# Editing a minibinder against a four-helix bundle copper-binding protein

The target is a four-helix bundle copper-binding protein from Bacillota.

Target sequence: MGVLSTSPSNMDFCIETCVKCARACEECSTACLQEPDVQARVKCLQMLTDCAEMCLQSVALMSRNSSFSAQHCQLCAAICEACAVECEKFKDDHCQECAKICRECAESCRKMAS

Starting binder: MARSAEEEYREAMRNFFRSAREEIRREFPEDSEEVRELLALLERAADGDDESMARAHRRFIDFLRRPARR

This is the structural model for those sequences.
Amino acid sequence: MGVLSTSPSNMDFCIETCVKCARACEECSTACLQEPDVQARVKCLQMLTDCAEMCLQSVALMSRNSSFSAQHCQLCAAICEACAVECEKFKDDHCQECAKICRECAESCRKMAS
Amino acid sequence: MARSAEEEYREAMRNFFRSAREEIRREFPEDSEEVRELLALLERAADGDDESMARAHRRFIDFLRRPARR
Repeated sequence: MGVLSTSPSNMDFCIETCVKCARACEECSTACLQEPDVQARVKCLQMLTDCAEMCLQSVALMSRNSSFSAQHCQLCAAICEACAVECEKFKDDHCQECAKICRECAESCRKMAS
Repeated sequence: MARSAEEEYREAMRNFFRSAREEIRREFPEDSEEVRELLALLERAADGDDESMARAHRRFIDFLRRPARR
């Protein structure tokens, strides 16, 4: 819930989902760095970083009611899907949960962009 | 399509740069040096590698966060 919102909207929900996704990506990245197979996770780590940054930028644009929000959310949905696919390659709970959150975020971003 | 989600993300980034250039031209019709430099960066990034796309995206976001121009 934001400081200006009094009623939920597609944008308000998308903002909250993007924050959750960015947090999940950063937490997942931190956990992946502790795994013994970290060298096999380089691509996953790169996607997690890019996805978290993209989600936070979407939050900023939507929170400012920017005319670029819908276009940026379309891009955000695409990276969230790519990140989810990458995370799903690893059976750890943190990777699987992050992938689920990324897919939820991608869906929310697609609705915002439509 | 047999293409990966990663390839779809790269294409989405290219489409974003093309549509963002069009919107910047509409939002900032007065031709300043800063706007010209941004448009050129986005144009090059649409045909560039992953690093140039990442740089262009960061520059675009920074442009939108700056205070009003004088």

All structures and binding changes here are computed predictions, unconfirmed by measurement.

## Alanine 54 to methionine

The starting design is our first reference. Its Ala54, in helix 3, makes no steady contact with the target. What does methionine do to the bound state?

It is predicted to stabilise it, and this design becomes the reference. The longer side chain reaches the target's Asp50, Glu53 and Met54, probably filling space that alanine leaves empty. Binder Arg58 also meets target Glu53, though some helix 1 contacts are lost.

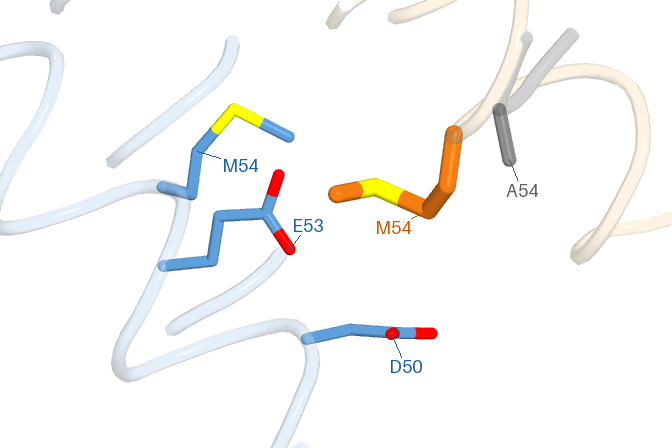
Alanine 54 (gray) to methionine (orange), with target Asp50, Glu53 and Met54 in blue. These views use one predicted model apiece and draw its polar contacts as dashes; the description keeps to bonds found in a majority of the models.

## Arginine 65 to glutamate

Binder Arg65, in helix 3, sits near another positive charge, target Arg64. Is the glutamate version a better, worse or equivalent binder?

A worse one, by prediction. Glu65 forms a salt bridge with Arg64, which looks favorable, so the contacts don't explain the loss.

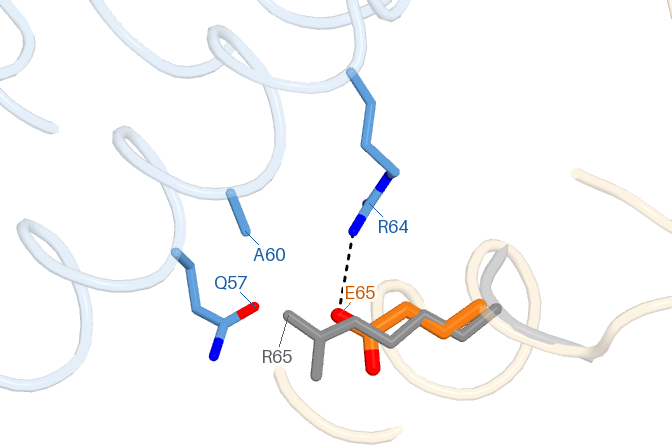
Arginine 65 to glutamate, beside target Gln57, Ala60 and Arg64.

## Alanine 20 to glutamate, glutamate 23 to asparagine, methionine 54 to isoleucine

In binder helix 1, Ala20 grazes target Phe68 and Gln71, and Glu23 rests on Phe68. Binder Met54 covers target Asp50, Glu53 and Met54. Are these edits an upgrade on the reference?

No, they are a large predicted downgrade, with no reliable bound structure. A charge beside Phe68 or a shorter, branched residue at 54 could be responsible, but the effects can't be separated.

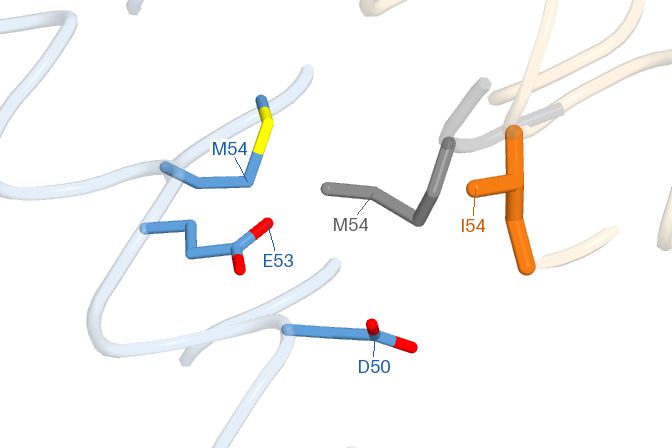
Methionine 54 to isoleucine, with target Asp50, Glu53 and Met54.

## Tyrosine 9 to glutamate, leucine 41 to phenylalanine, methionine 54 to alanine

Binder Tyr9, in helix 1, lies against target Leu75, Ala78 and Ile79. Binder Leu41, in helix 2, has no lasting target contact, while Met54 reaches the patch around target Glu53. Is this set beneficial, detrimental or neutral?

Strongly detrimental in the prediction, which cannot place the binder with confidence. Putting a charge on a hydrophobic patch and undoing the methionine gain are both plausible costs.

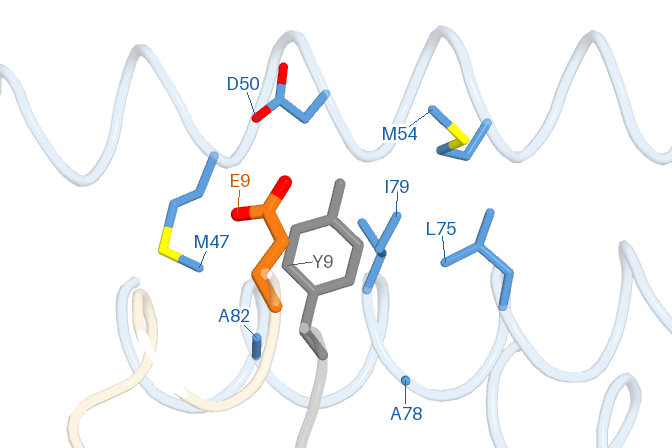
Tyrosine 9 to glutamate, among target residues including Leu75, Ala78 and Ile79.

## Phenylalanine 16 to leucine, arginine 65 to tyrosine

Binder Phe16, in helix 1, spans target Gln71, His72 and Leu75, and binder Arg65 is near target Arg64. How does the bound state respond?

It is predicted to be destabilised. Leu16 keeps only Gln71, Tyr65 leans on Arg64, and binder Met13 gains target Met54. Losing the ring's broad coverage may matter, though neither edit is tested alone.

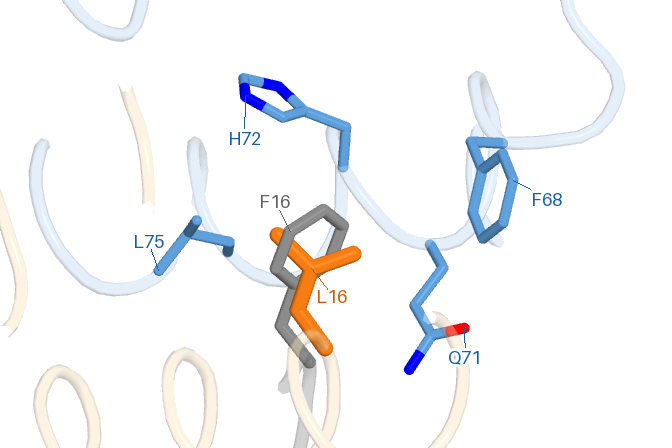
Phenylalanine 16 to leucine, with target Phe68, Gln71, His72 and Leu75.

## Alanine 12 to isoleucine

Binder Ala12, in helix 1, touches target Leu75. Does isoleucine make a better, worse or equivalent binder?

A far worse one, as modelled. Ile12 touches target Ala78 as well as Leu75, but extra contact need not mean a better fit. The helices may sit too close here for a branched side chain.

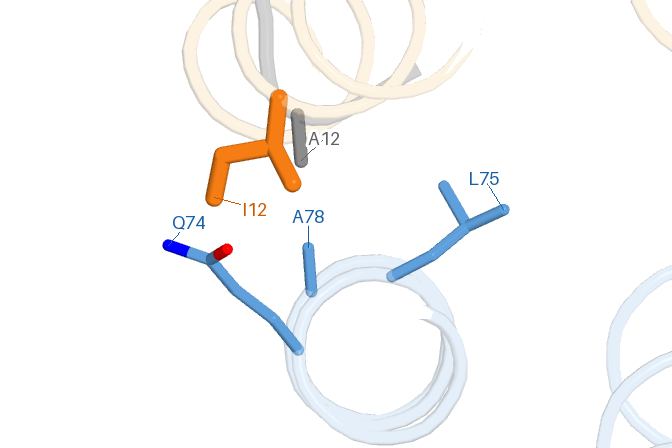
Alanine 12 to isoleucine, facing target Gln74, Leu75 and Ala78.

## Alanine 12 to tryptophan

The same alanine against target Leu75 now becomes a large aromatic residue. Is that an upgrade?

No, it is a steep predicted downgrade, and no trustworthy complex emerges. This also suggests that there is little room at position 12.

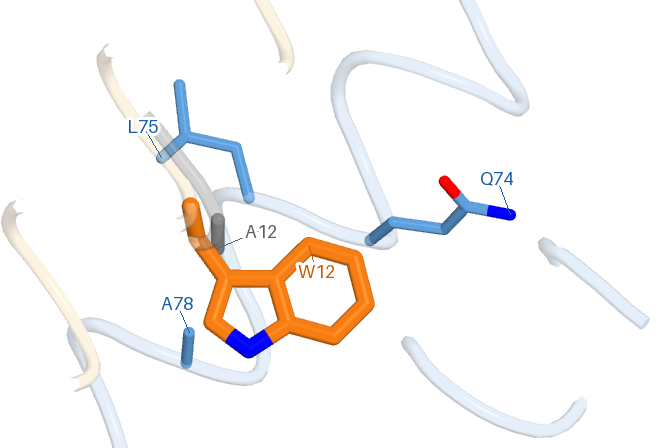
Alanine 12 to tryptophan, facing target Gln74, Leu75 and Ala78.

## Glutamate 23 to glutamine, isoleucine 61 to serine

Binder Glu23 rests on target Phe68, and Ile61, in binder helix 3, on target Gln57. Is this pair beneficial, detrimental or neutral?

Beneficial, by prediction, and both edits join Met54 in the reference. Gln23 keeps Phe68 and hydrogen bonds to target Gln71 and Ser67, including the serine's backbone. Ser61 still touches Gln57. Binder Met13, Ser19 and Ile24 gain contacts, while binder His57 loses its packing against target His72. A neutral amide, able to donate hydrogen bonds, may suit this spot better than a carboxylate, but either edit could supply the gain.

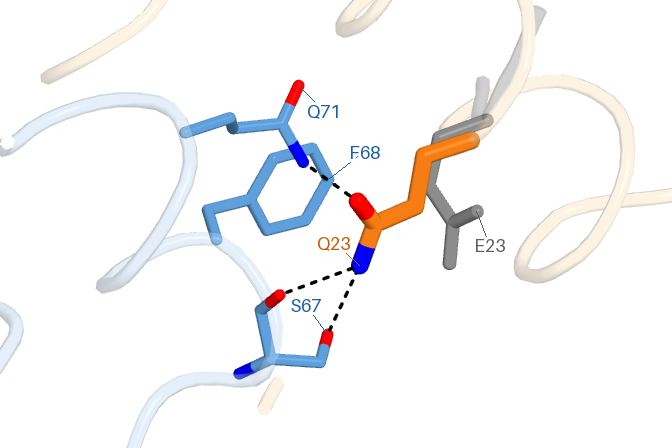
Glutamate 23 to glutamine, with target Ser67, Phe68 and Gln71.

## Tyrosine 9 to methionine, alanine 20 to leucine

Binder Tyr9 covers target Leu75, Ala78 and Ile79, and binder Ala20 now has a backbone hydrogen bond with target Gln71. What happens to the bound state?

It is predicted to be greatly destabilised. Met9 touches target Met47, Ile79 and Ala82, and Leu20 meets target Phe68, as do binder Glu27 and Phe28. Binder Ala12, Met13 and Ser19 lose contacts, suggesting that helix 1 sits less well.

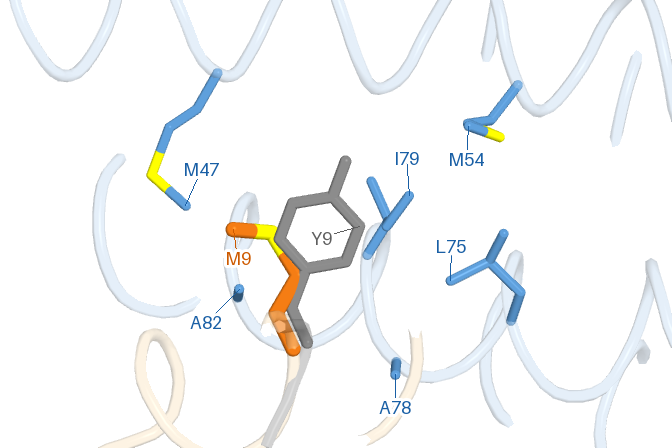
Tyrosine 9 to methionine, among target residues including Met47, Leu75, Ile79 and Ala82.

## Alanine 12 to tryptophan, in the updated reference

With Gln23 and Ser61 in place, binder Ala12 still touches target Leu75. Is the tryptophan version better, worse or equivalent here?

Far worse again in the prediction, with no dependable binding geometry. The apparent lack of room persists.

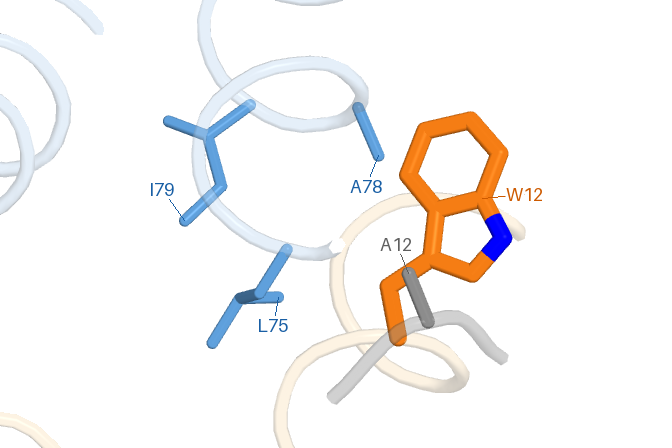
Alanine 12 to tryptophan, beside target Leu75, Ala78 and Ile79.

## Serine 61 to aspartate

Binder Ser61 sits against target Gln57. Does aspartate improve on the reference?

No, it is a large computed downgrade. Asp61 adds a hydrogen bond to Gln57, while binder Gln23 loses its packing against target Ser67. Partly shielding a charge from water may cost more than the new bond returns.

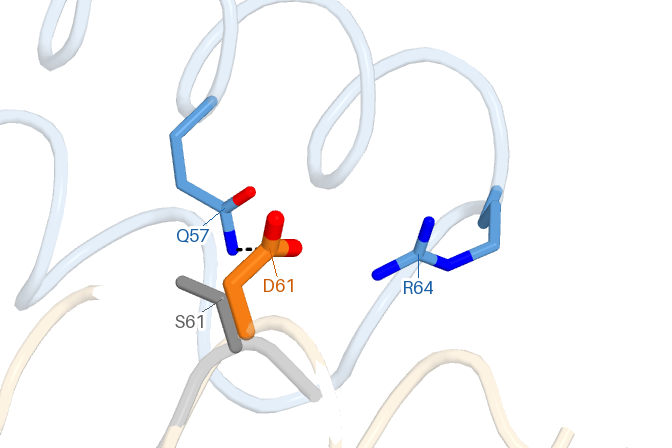
Serine 61 to aspartate, with target Gln57 and Arg64.

## Glutamate 6 to glutamine, leucine 64 to arginine

Binder Glu6, in helix 1, forms a salt bridge with target Lys43. Binder Leu64, in helix 3, lies against target Phe68. Are the edits beneficial, detrimental or neutral?

They are predicted to be very detrimental. Both new residues touch the same partners, but the salt bridge goes, as does the hydrogen bond from binder Ser19 to target Gln71. Arginine may be a poor substitute in the hydrophobic cluster around Phe68, although the trial doesn't isolate it.

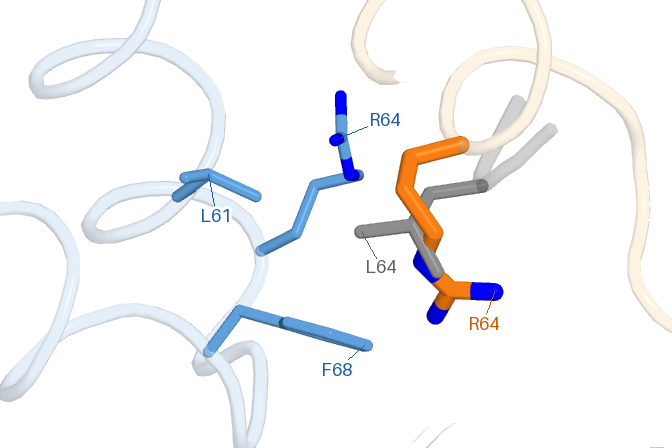
Leucine 64 to arginine, with target Leu61, Arg64 and Phe68.

## Arginine 65 to valine

In this reference, binder Arg65 has no consistent target partner. How does valine affect the bound state?

It destabilises it sharply, according to the prediction. Val65 only brushes target Arg64, and binder His57 regains packing with target His72, so the contacts offer no clear explanation.

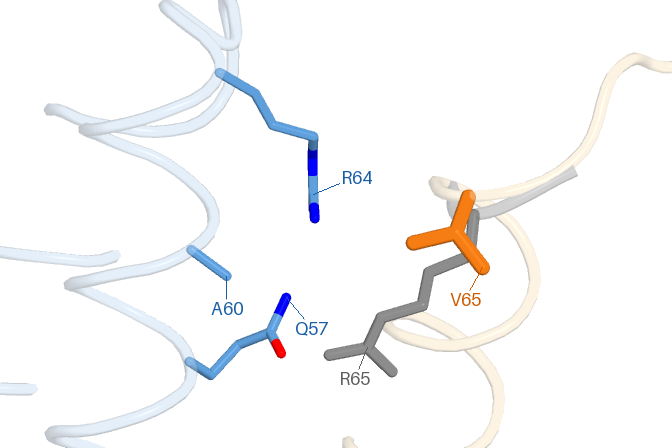
Arginine 65 to valine, near target Gln57, Ala60 and Arg64.

## Phenylalanine 16 to histidine, glutamine 23 to tyrosine

Binder Phe16 touches target Gln71, His72 and Leu75, while binder Gln23 engages target Ser67, Phe68 and Gln71. Is the edited binder better, worse or equivalent?

About equivalent by prediction, so the reference stays. However, the binder docks differently: His16 meets target Glu26, Ser29 and Thr30, and Tyr23 meets target Leu33, Val38 and Gln39. The tie therefore doesn't show that the original site tolerates these edits.

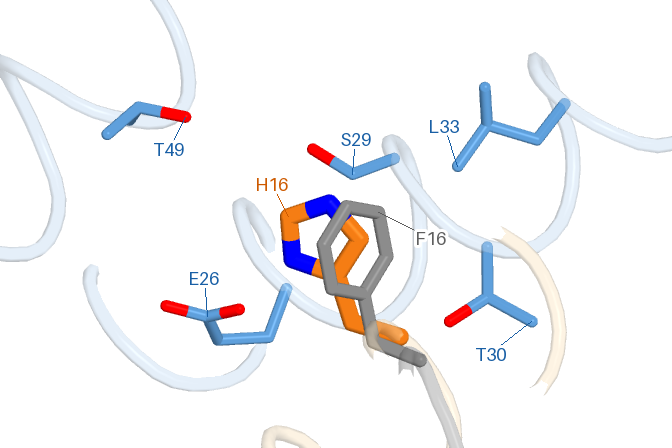
Phenylalanine 16 to histidine, with the old binder laid onto the new pose near target Glu26, Ser29 and Thr30.

## Alanine 5 to leucine, serine 61 to alanine

Binder Ala5, early in helix 1, touches target Ala82 and Val85, and binder Ser61 touches target Gln57. Is this pair an upgrade?

No, it is a major predicted downgrade. Both positions keep their partners, but binder Tyr9 loses target Ala78 and binder Ala12 loses target Leu75. Leucine may prop helix 1 away from the target, though losing the serine could also contribute.

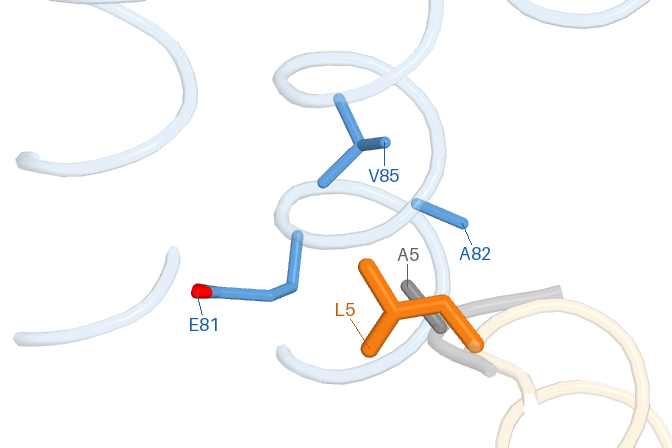
Alanine 5 to leucine, with target Glu81, Ala82 and Val85.

## Glutamate 6 to histidine, tyrosine 9 to arginine, arginine 65 to aspartate

Binder Glu6 pairs with target Lys43, binder Tyr9 covers target Leu75, Ala78 and Ile79, and binder Arg65 lacks a steady partner. Is this combination beneficial, detrimental or neutral?

It is predicted to be beneficial, and becomes the reference. His6 nestles against target Lys43, Met47 and Glu86, hydrogen bonding to the glutamate. Arg9 lies along target Met47, Ile79 and Ala82, probably using its hydrocarbon stem. Asp65 forms a salt bridge with target Arg64 and a hydrogen bond with target Gln57. Glutamate at 65 also makes that bridge yet fares worse, so charge pairing alone is an unlikely explanation, and no single edit can claim the gain.

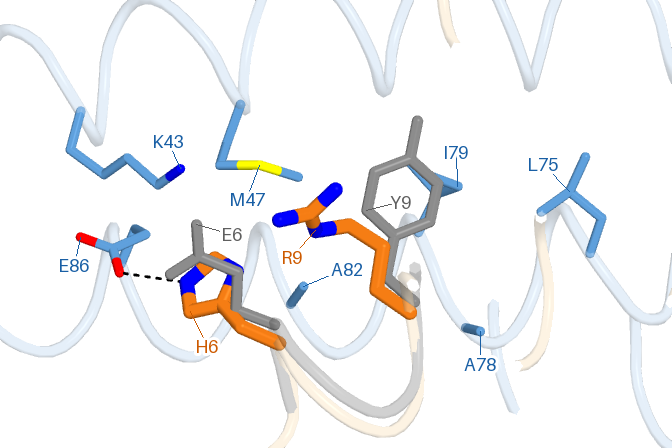
Tyrosine 9 to arginine and glutamate 6 to histidine, among target residues including Lys43, Met47, Ile79, Ala82 and Glu86.

## The resulting design

The best design carries His6, Arg9, Gln23, Met54, Ser61 and Asp65. It is predicted to bind far better than the start, with a confidently modelled interface.

Final binder: MARSAHEERREAMRNFFRSAREQIRREFPEDSEEVRELLALLERAADGDDESMMRAHRRFSDFLDRPARR

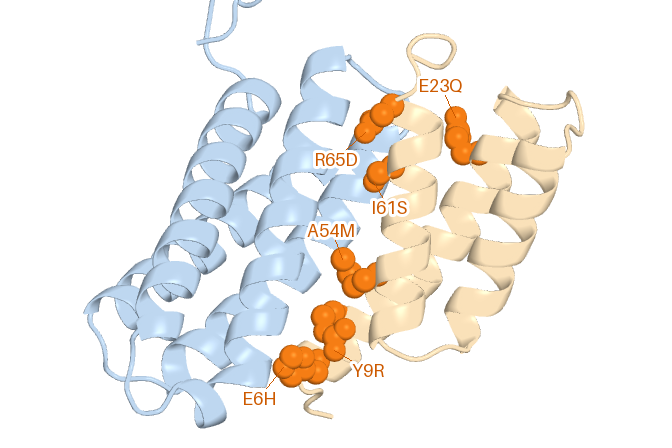
The final complex, with the target pale blue, the binder pale orange and side chains that differ from the start as orange spheres.

## What this target wants from a binder

The predictions favor a hydrophobic center built from binder helices 1 and 3. Binder Ala12, Met13 and Phe16 cover target Leu75, while binder Ile24, Phe60 and Leu64 surround target Phe68. At binder position 54 they favor a long, flexible methionine reaching target Asp50 and Met54, the only gain traced to a single edit.

Around that center, they favor polar residues, each supported only in combination. A neutral amide at 23 bonds to target Ser67, and a small serine at 61 meets target Gln57. Histidine at 6 reaches target Glu86, a long arginine at 9 lies over target Ile79, and aspartate at 65 engages target Gln57 and Arg64.

They disfavor bulk at binder position 12, aspartate at 61, and glutamate or valine at 65. Combined edits also suggest caution about enlarging Ala5 or Ala20, shrinking Phe16, or putting a charge at 64. An added contact is not enough here: several edits gain one while predicted binding gets worse.